Substitutions in a minibinder against a DUF1997 protein

The target was a DUF1997 domain-containing protein from Cyanophyceae.

Target sequence: MNAQFHATQSIDLAVPELSIPVQHYLRQPRRLVNALMDSSRVEMLGQNEFRFKMRPLRFLSLSLQPIVDLRVEADAQGTIYLKSINCDVLGIDALKKHFHLDLEGYLSPVLVAGQTRLDGNADLQVSVNIPPMLWLTPKALVESTGNTLLKSILMTIKQRLTHQLLADYREWVSDQLSENERIAQTSTNTQQLAPKGSLS

Starting binder: RREIYREFRRLFRRFERGDPPTLGEFGRLFKKYSGYLTPEERRIFFFFFIIFFVLYYIFFFFNDDDDFFFDLDDDFRFLFLL

Predicted structure:
């Protein structure tokens, strides 16, 4: 039996007005990936390609480790593009031949009425090649259940993305300001003890 | 036989609502109906549900949390005892 699941989600998010515009933050795909995911589980495959190695799931004699390979790119305007390149489960080779995940999306900074917003869309499709023994469950029910699951996945990702991205953006700007404050404080202390700029 | 269909439809409805079953709940349901399935049917059915659990596990990866749905013990051990 060949079942196909599909879901989409739109994103429209207000961005706080900070001293550094969000498009500079978004042009850091590596930082974004590490901030939105556990950096200890992210492997660099290339310039814009990342492998997410999920925590191994153990039951019985099996050790199943899901991996998702993503391409994450930013353009000059700060638009982030996301596309899956591979999804696999290490530890059960037969499963990878019956399972295909296709995720793509974008997230763009836009200016609306003088306020920066993030506008985006995500599209998630899953194809499963299921052995025909499941006559107990109609194909329509399987696909409806799968569609609901993908919708739930995207809605939770959207909620997590909203919270974590904005939190990391604020932290990143704060870190930049603290670095600037430390430099300025060093320069101010130098100016108070010695002529301006003599130690910087 | 009709009870099997009813229970699996209820299980899939939980996935549909965004309230997935735990591995323990799945294991108990699967064990309850193991007498109605051949060994080959049990393996293929298990494989099918693993796909759904893996899809859900991908979702929880974005939470960066231990997911109690996937941190449960080897409740499926009975599959290899048969």
């Amino acid at each position: 039996m060949n079942a196909q699941f599909h879901a989409t989600q739109s994103i429209d998010l207000a961005v706080p007005e900070l001293s550094i515009p969000v498009q500079h933050y978004l042009r850091q795909p590596r930082r974004l990936v590490n901030a939105l995911m556990d950096s200890s589980r992210v492997e660099m495959l290339g310039q814009n390609e990342f492998r997410f190695k999920m925590r191994p799931l153990r039951f019985l004699s099996l050790s199943l480790q899901p991996i998702v390979d993503l391409r994450v790119e930013a353009d000059a305007q700060g638009t982030i593009y996301l596309k899956s390149i591979n999804c696999d489960v290490l530890g059960i080779d037969a499963l990878k031949k019956h399972f295909h995940l296709d995720l793509e999306g974008y997230l763009s900074p836009v200016l609306v009425a003088g306020q920066t917003r993030l506008d985006g869309n995500a599209d998630l499709q899953v194809s499963v090649n299921i052995p025909p023994m499941l006559w107990l469950t109609p194909k329509a029910l399987v696909e409806s259940t799968g569609n609901t699951l993908l919708k739930s996945i995207l809605m939770t990702i959207k909620q997590r993305l909203t919270h974590q991205l904005l939190a990391d953006y604020r932290e990143w700007v704060s870190d930049q300001l603290s670095e600037n404050e430390r430099i300025a404080q060093t320069s101010t202390n130098t100016q108070q003890l010695a002529p301006k700029g003599s130690l910087s | 036989r009709r009870e099997i269909y009813r229970e699996f439809r209820r299980l899939f409805r939980r996935f549909e609502r965004g309230d997935p079953p735990t591995l323990g709940e799945f294991g108990r349901l699967f064990k309850k109906y193991s007498g109605y399935l051949t060994p080959e049917e049990r393996r293929i059915f298990f494989f099918f549900f693993i796909i759904f659990f893996v899809l859900y596990y991908i979702f929880f990866f974005f939470n960066d949390d231990d997911d109690f749905f996937f941190d449960l013990d080897d409740d499926f051990r009975f599959l290899f005892l048969l």

All structures and binding effects here were predicted by computer rather than measured.

1. The first design changed binder Leu55 to Phe, in helix 3. The starting binder could not be placed reliably on the target, so the leucine had no known partners. The predicted effect was a probable impairment. The variant could not be placed either, leaving no contacts to explain the result, and Leu55 stayed.

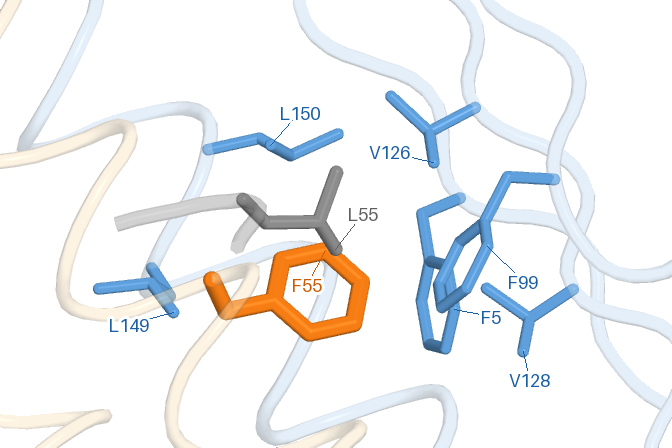
Leu55 to Phe, with the old side chain in gray, the new one in orange and target residues, including Phe5, Phe99 and Leu149, in blue. Only one of the repeated predictions is pictured each time, with dashes for its possible hydrogen bonds; some don't hold up in repeat predictions, and the text doesn't count them.

2. Next came Phe76 to His, in a binder loop whose contacts were likewise unknown. With this substitution, engagement with the target was predicted to be greatly enhanced. The binder now had a well-defined pose, yet His76 made no consistent target contact, so any benefit was presumably indirect. This became the best design so far.

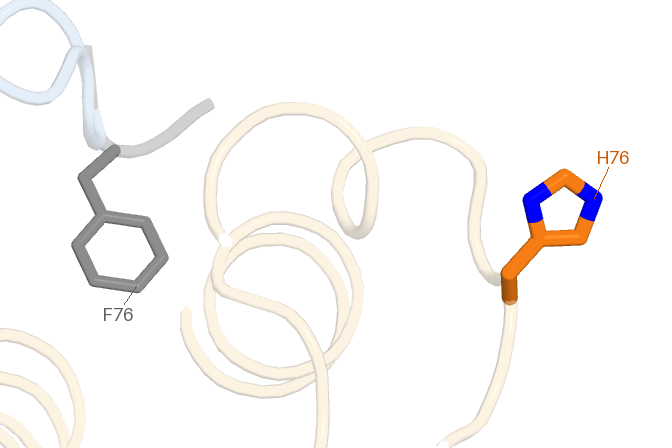
Phe76 to His, with the two binders superimposed and no target residue near enough to draw.

3. Phe47 to Tyr altered a helix 3 residue that lay against target Ile92, Ala94, Leu95 and His98. This variant was expected to bind more tightly than the best design so far. The tyrosine kept target Leu95 and His98, and its hydroxyl may have suited the partly polar surroundings of the histidine, although no new hydrogen bond appeared. Tyr47 was carried forward with His76.

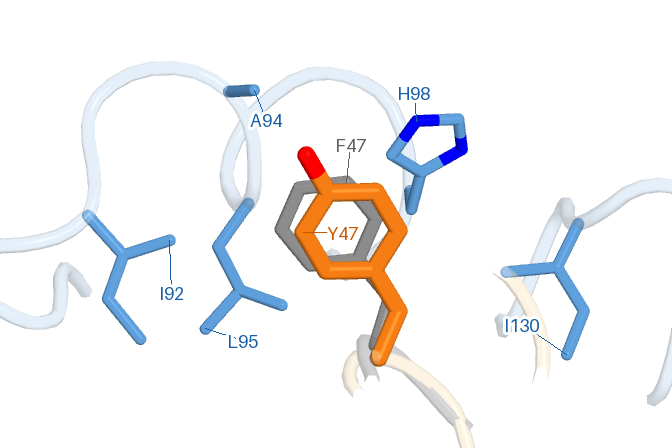
Phe47 to Tyr beside target Ile92, Ala94, Leu95 and His98.

4. This design combined Ile50 to Leu, Phe61 to Asp and Arg77 to Ser. In helix 3, Ile50 had touched target Phe59, and Phe61 target Met37, Arg41 and Met54; loop residue Arg77 had no regular partner. Modelled binding was far worse than that of the best design so far. The binder shifted, with Leu50 meeting target Leu64 and Leu95, Asp61 forming salt bridges to target Arg41 and Arg55, and Ser77 remaining free. Losing the aromatic ring was a plausible cause, but this design could not separate the three substitutions.

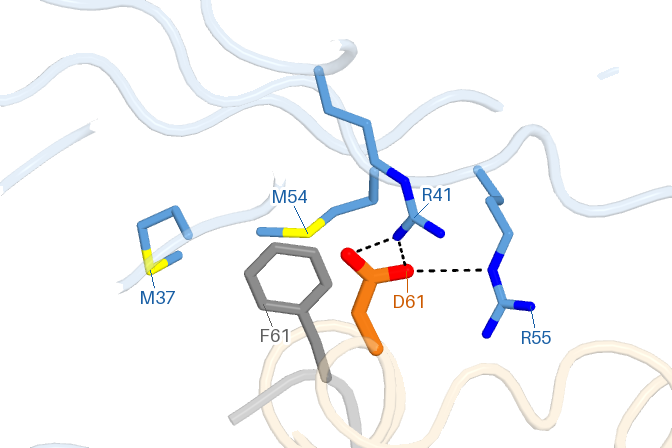
Phe61 to Asp with target Met37, Arg41, Met54 and Arg55.

5. Tyr5 to Arg replaced a helix 1 ring that rested on target Trp135. Compared with the best design so far, the binder showed a large loss of predicted affinity. Arg5 reached target Trp135 and Leu136, but binder Arg9 lost its hydrogen bond to the Trp135 backbone, and helix 1 lost contacts with target Leu141 and Val142. A flexible, charged side chain probably made a poorer partner for tryptophan than the ring had.

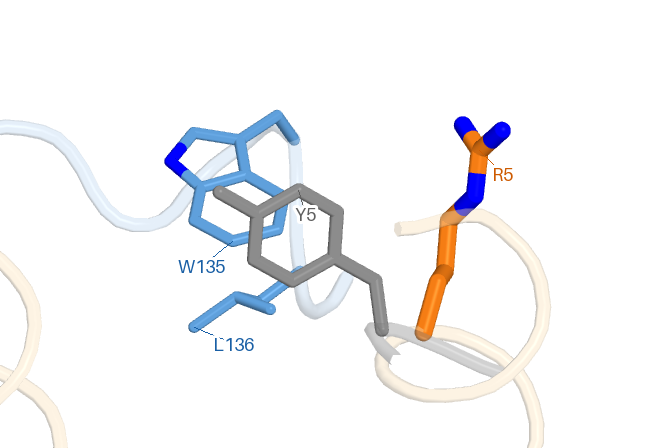
Tyr5 to Arg next to target Trp135 and Leu136.

6. Arg9 to Asn, Phe45 to Gln and Phe62 to Tyr came together. Arg9 had hydrogen-bonded to the backbone of target Trp135 and Leu136, Phe45 had touched that same leucine, and Phe62 had sat among target Met37, Thr156 and Ile157. Computed affinity declined sharply. In a shifted pose, Asn9 bonded to target Thr137, Gln45 stayed by target Leu136, and Tyr62 bonded to the backbone of target Asp38. The new polar contacts apparently did not repay the lost interactions, though no single substitution could be blamed.

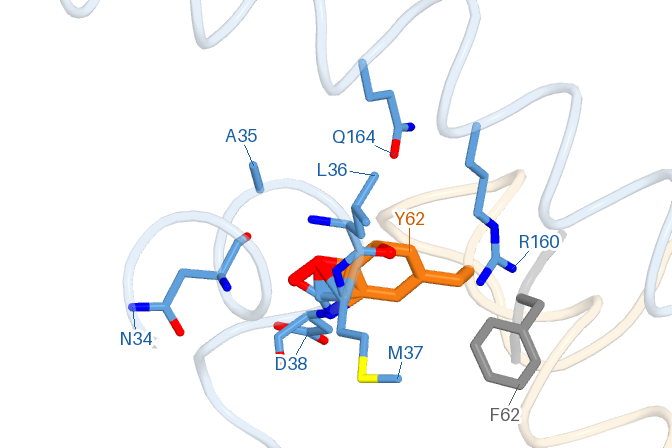
Phe62 to Tyr near target Met37, Asp38 and Arg160.

7. Phe26 to Asp, in helix 2, changed a side chain that leaned on target Phe59. The prediction was a severe impairment. The binder no longer settled into a reliable pose, perhaps because a short carboxylate could not replace the packing between two aromatic rings.

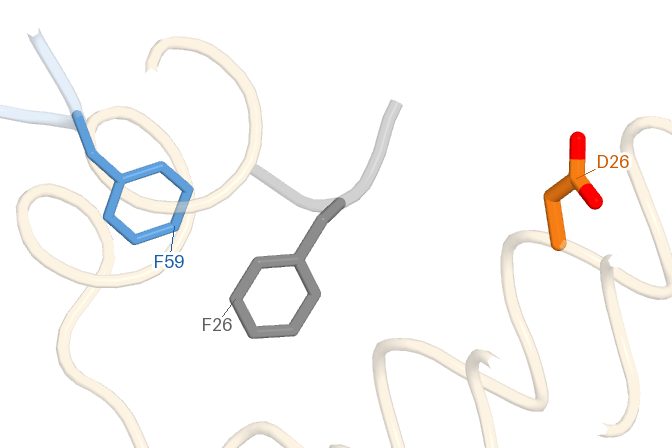
Phe26 to Asp beside target Phe59, with the two binders superimposed.

8. Ile50 to Ala shortened another binder residue touching target Phe59. Engagement was expected to be impaired. Alanine still reached that ring, but binder Leu23 lost target Leu57 and binder Val54 lost target Pro66. The bulk of isoleucine may have supported the surrounding packing.

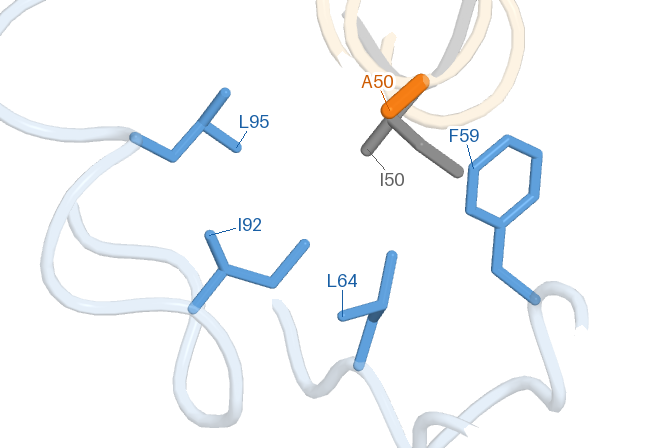
Ile50 to Ala with target Phe59, Leu64, Ile92 and Leu95.

9. The substitutions here were Glu16 to Gln, Phe48 to Leu and Asp64 to Gly. Glu16 had touched target Leu141, Phe48 had nestled among target Met1, Ile130, Met133, Leu136 and Val142, and Asp64 had formed a salt bridge with target Arg160. The variant was predicted to bind less tightly than the best design so far. Gln16 gained a hydrogen bond to target Ser144, but Leu48 kept only target Ile130 and Val142, and Gly64 hardly reached the arginine. Either the emptier pocket or the missing charge pair could have been responsible.

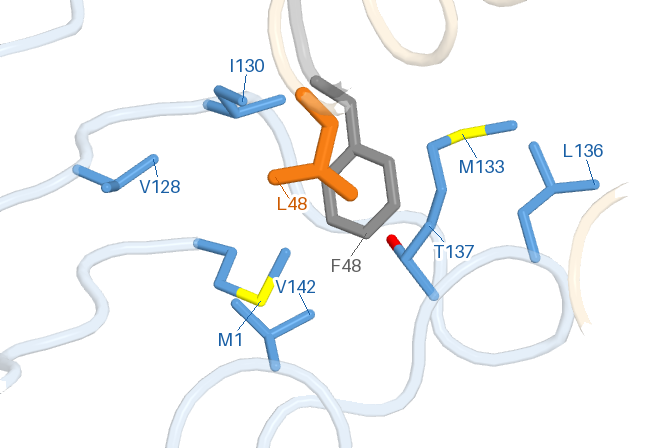
Phe48 to Leu among target Met1, Ile130, Met133, Leu136 and Val142.

10. This design carried Phe30 to Arg, Leu55 to Phe and Phe70 to Met. Phe30 had contacted target Leu60, Leu55 had fitted between target Phe5, Phe99 and Leu149, and Phe70 had lain along target Arg55. Computed binding was much worse than that of the best design so far. No dependable pose remained to show why. Crowding at binder position 55 would agree with design 1, but placing a charge beside a target leucine could also have hurt.

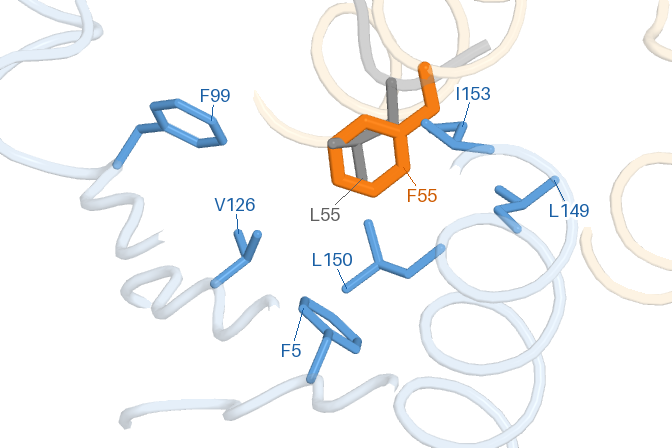
Leu55 to Phe with target Phe5, Phe99, Leu149 and Ile153.

11. Phe26 to Gly removed the helix 2 side chain resting on target Phe59. Relative to the best design so far, the binder showed a large loss of modelled affinity, and it could not be placed with confidence. Since neutral glycine fared as badly as aspartate, the missing ring seemed the likelier common cause than charge, although both residues can also destabilize a helix.

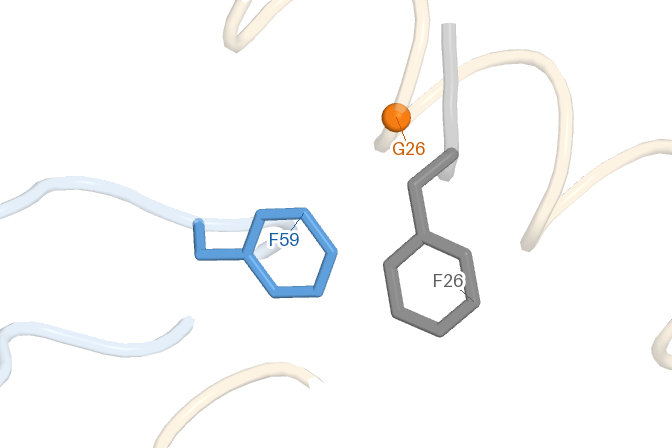
Phe26 to Gly next to target Phe59.

12. Tyr57 to His, Phe68 to Tyr and Phe70 to Ile were made together. Tyr57 had touched target Met54, Leu57 and Pro66 and hydrogen-bonded to the backbone of target Arg55. In the binder's loop, Phe70 had touched that arginine, while Phe68 had no lasting contact. Predicted affinity improved. His57 kept the tyrosine's contacts except target Met54, Ile70 stayed on the arginine, and Tyr68 remained free. Elsewhere, binder Phe30, Ile51 and Asp66 gained target Phe59, His98 and Arg55, respectively. Smaller side chains may have let the binder settle more closely, but the credit could not be divided. All three were carried forward in the new best design so far.

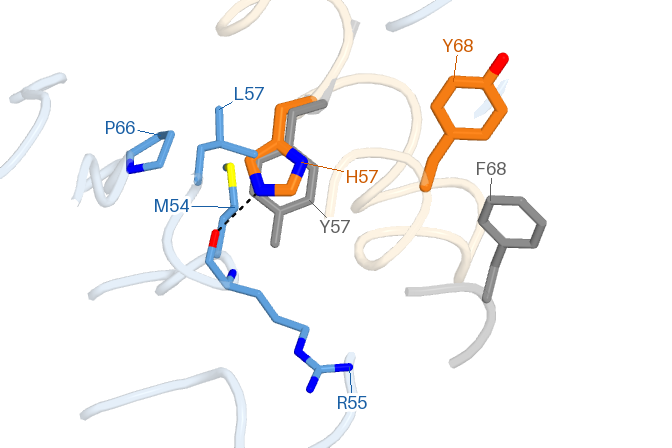
Tyr57 to His and Phe68 to Tyr, with target Met54, Arg55, Leu57 and Pro66.

13. Phe61 to Asp was then tried alone, replacing a ring surrounded by target Met37, Arg41, Phe52 and Met54. The computed result was a major impairment. Asp61 formed salt bridges with target Arg41 and Arg55 but gave up the hydrophobic partners, and helix 2 lost contact with target Leu60. This site apparently valued nonpolar burial above charge pairing, despite the nearby arginines.

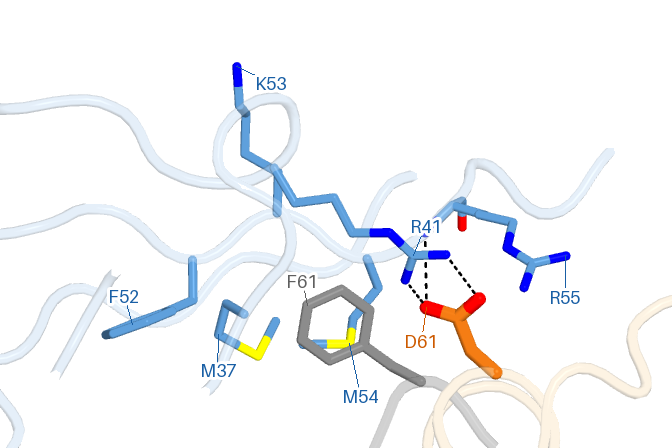
Phe61 to Asp among target Met37, Arg41, Phe52, Met54 and Arg55.

14. Phe61 to Asp was next combined with Tyr56 to Leu and Phe80 to Leu. Phe61 had occupied the pocket just described, Tyr56 had covered target Leu149, and Phe80 had no stable partner. Engagement was predicted to be heavily impaired. Asp61 made the same salt bridges, Leu56 only grazed target Leu149, and Leu80 stayed free. Given design 13, the aspartate was probably enough to explain the loss.

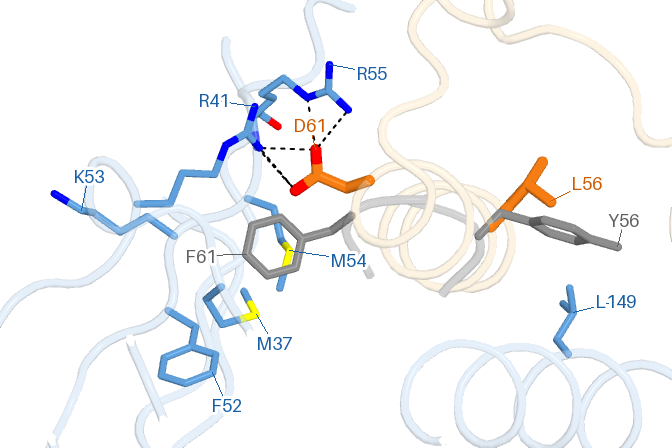
Phe61 to Asp and Tyr56 to Leu, with target Met37, Arg41, Met54, Arg55 and Leu149.

15. Tyr5 to Arg was repeated on the updated binder, where the tyrosine still met target Trp135. The variant was expected to bind less tightly than the best design so far. Arg5 kept the tryptophan contact, while binder Phe30 and Lys31 lost target Leu60. The penalty was milder than in design 5 and the lost contacts differed, but both results suggested a preference for the ring.

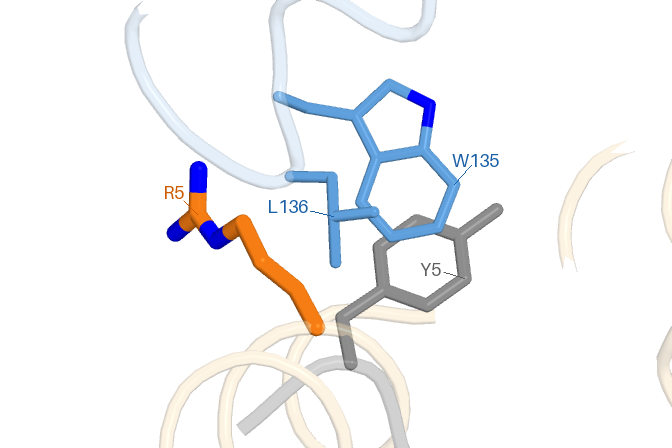
Tyr5 to Arg beside target Trp135 and Leu136.

16. Asp64 to Glu lengthened the loop residue paired with target Arg160. Predicted binding was far worse than that of the best design so far. Glu64 only brushed the arginine, the pose shifted, and binder Tyr5 and Arg9 lost their contacts with target Trp135. With the charge unchanged, the salt bridge seemed to depend on side-chain length.

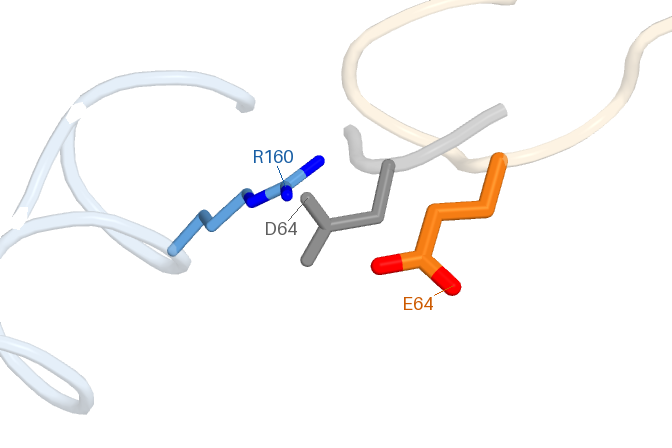
Asp64 to Glu with target Arg160.

17. Ile44 to Gly removed a helix 3 side chain lying on target Pro131 and Met133. Compared with the best design so far, computed affinity was essentially unchanged. Gly44 made only glancing contact with target Ile130 and Leu134, while helix 1 traded some contacts for others, which may have compensated. The substitution was not kept.

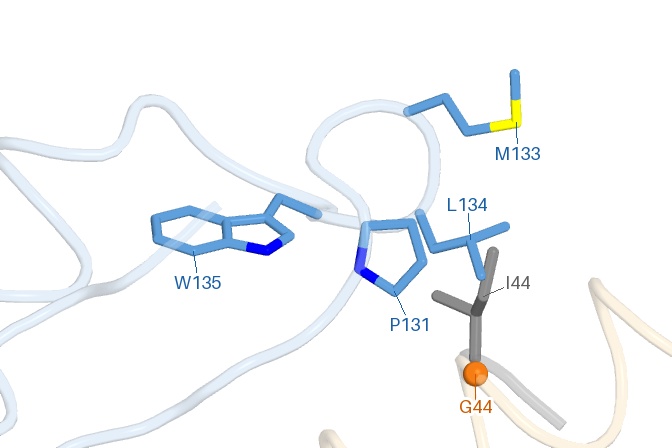
Ile44 to Gly near target Pro131, Met133, Leu134 and Trp135.

The best design overall was design 12, predicted to bind far better than the start and with a confidently modelled interface. It carried Phe47 to Tyr, Tyr57 to His, Phe68 to Tyr, Phe70 to Ile and Phe76 to His.

Final binder: RREIYREFRRLFRRFERGDPPTLGEFGRLFKKYSGYLTPEERRIFFYFFIIFFVLYHIFFFFNDDDDYFIDLDDDHRFLFLL

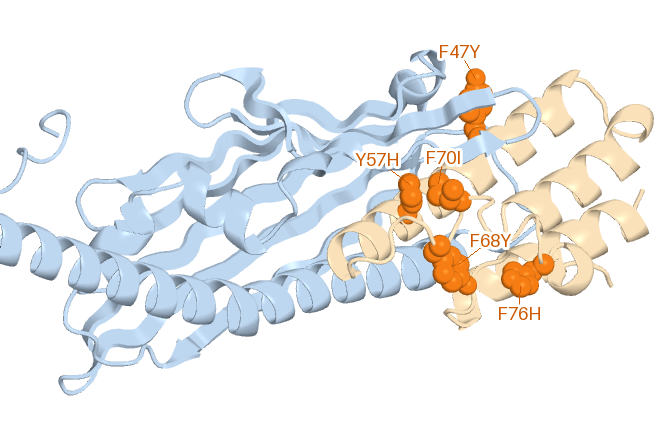
The final complex, with the target in pale blue, the binder in pale orange and side chains that differ from the start as orange spheres.

For this target, the predictions favored a broad hydrophobic face centred on binder helix 3. The clearest preferences there were phenylalanine at 61 against target Met37, Phe52 and Met54, isoleucine over alanine at 50, and tyrosine at 47 beside target His98. Less direct evidence supported a large ring at 48, phenylalanine at 62 and leucine at 55. The other helices did best with aromatic side chains, Phe26 on target Phe59 and Tyr5 on target Trp135, whereas the side chain at binder position 44 appeared dispensable.

Among polar residues, the predictions favored aspartate specifically at binder position 64, paired with target Arg160, and histidine at 76 for reasons the contacts did not reveal. Binder His57, Tyr68 and Ile70 were supported only as a group. The changes to avoid were replacing the rings at 5, 26 or 61 with charged residues, even where salt bridges could form, trimming the side chains around target Phe59, and lengthening the acid at 64.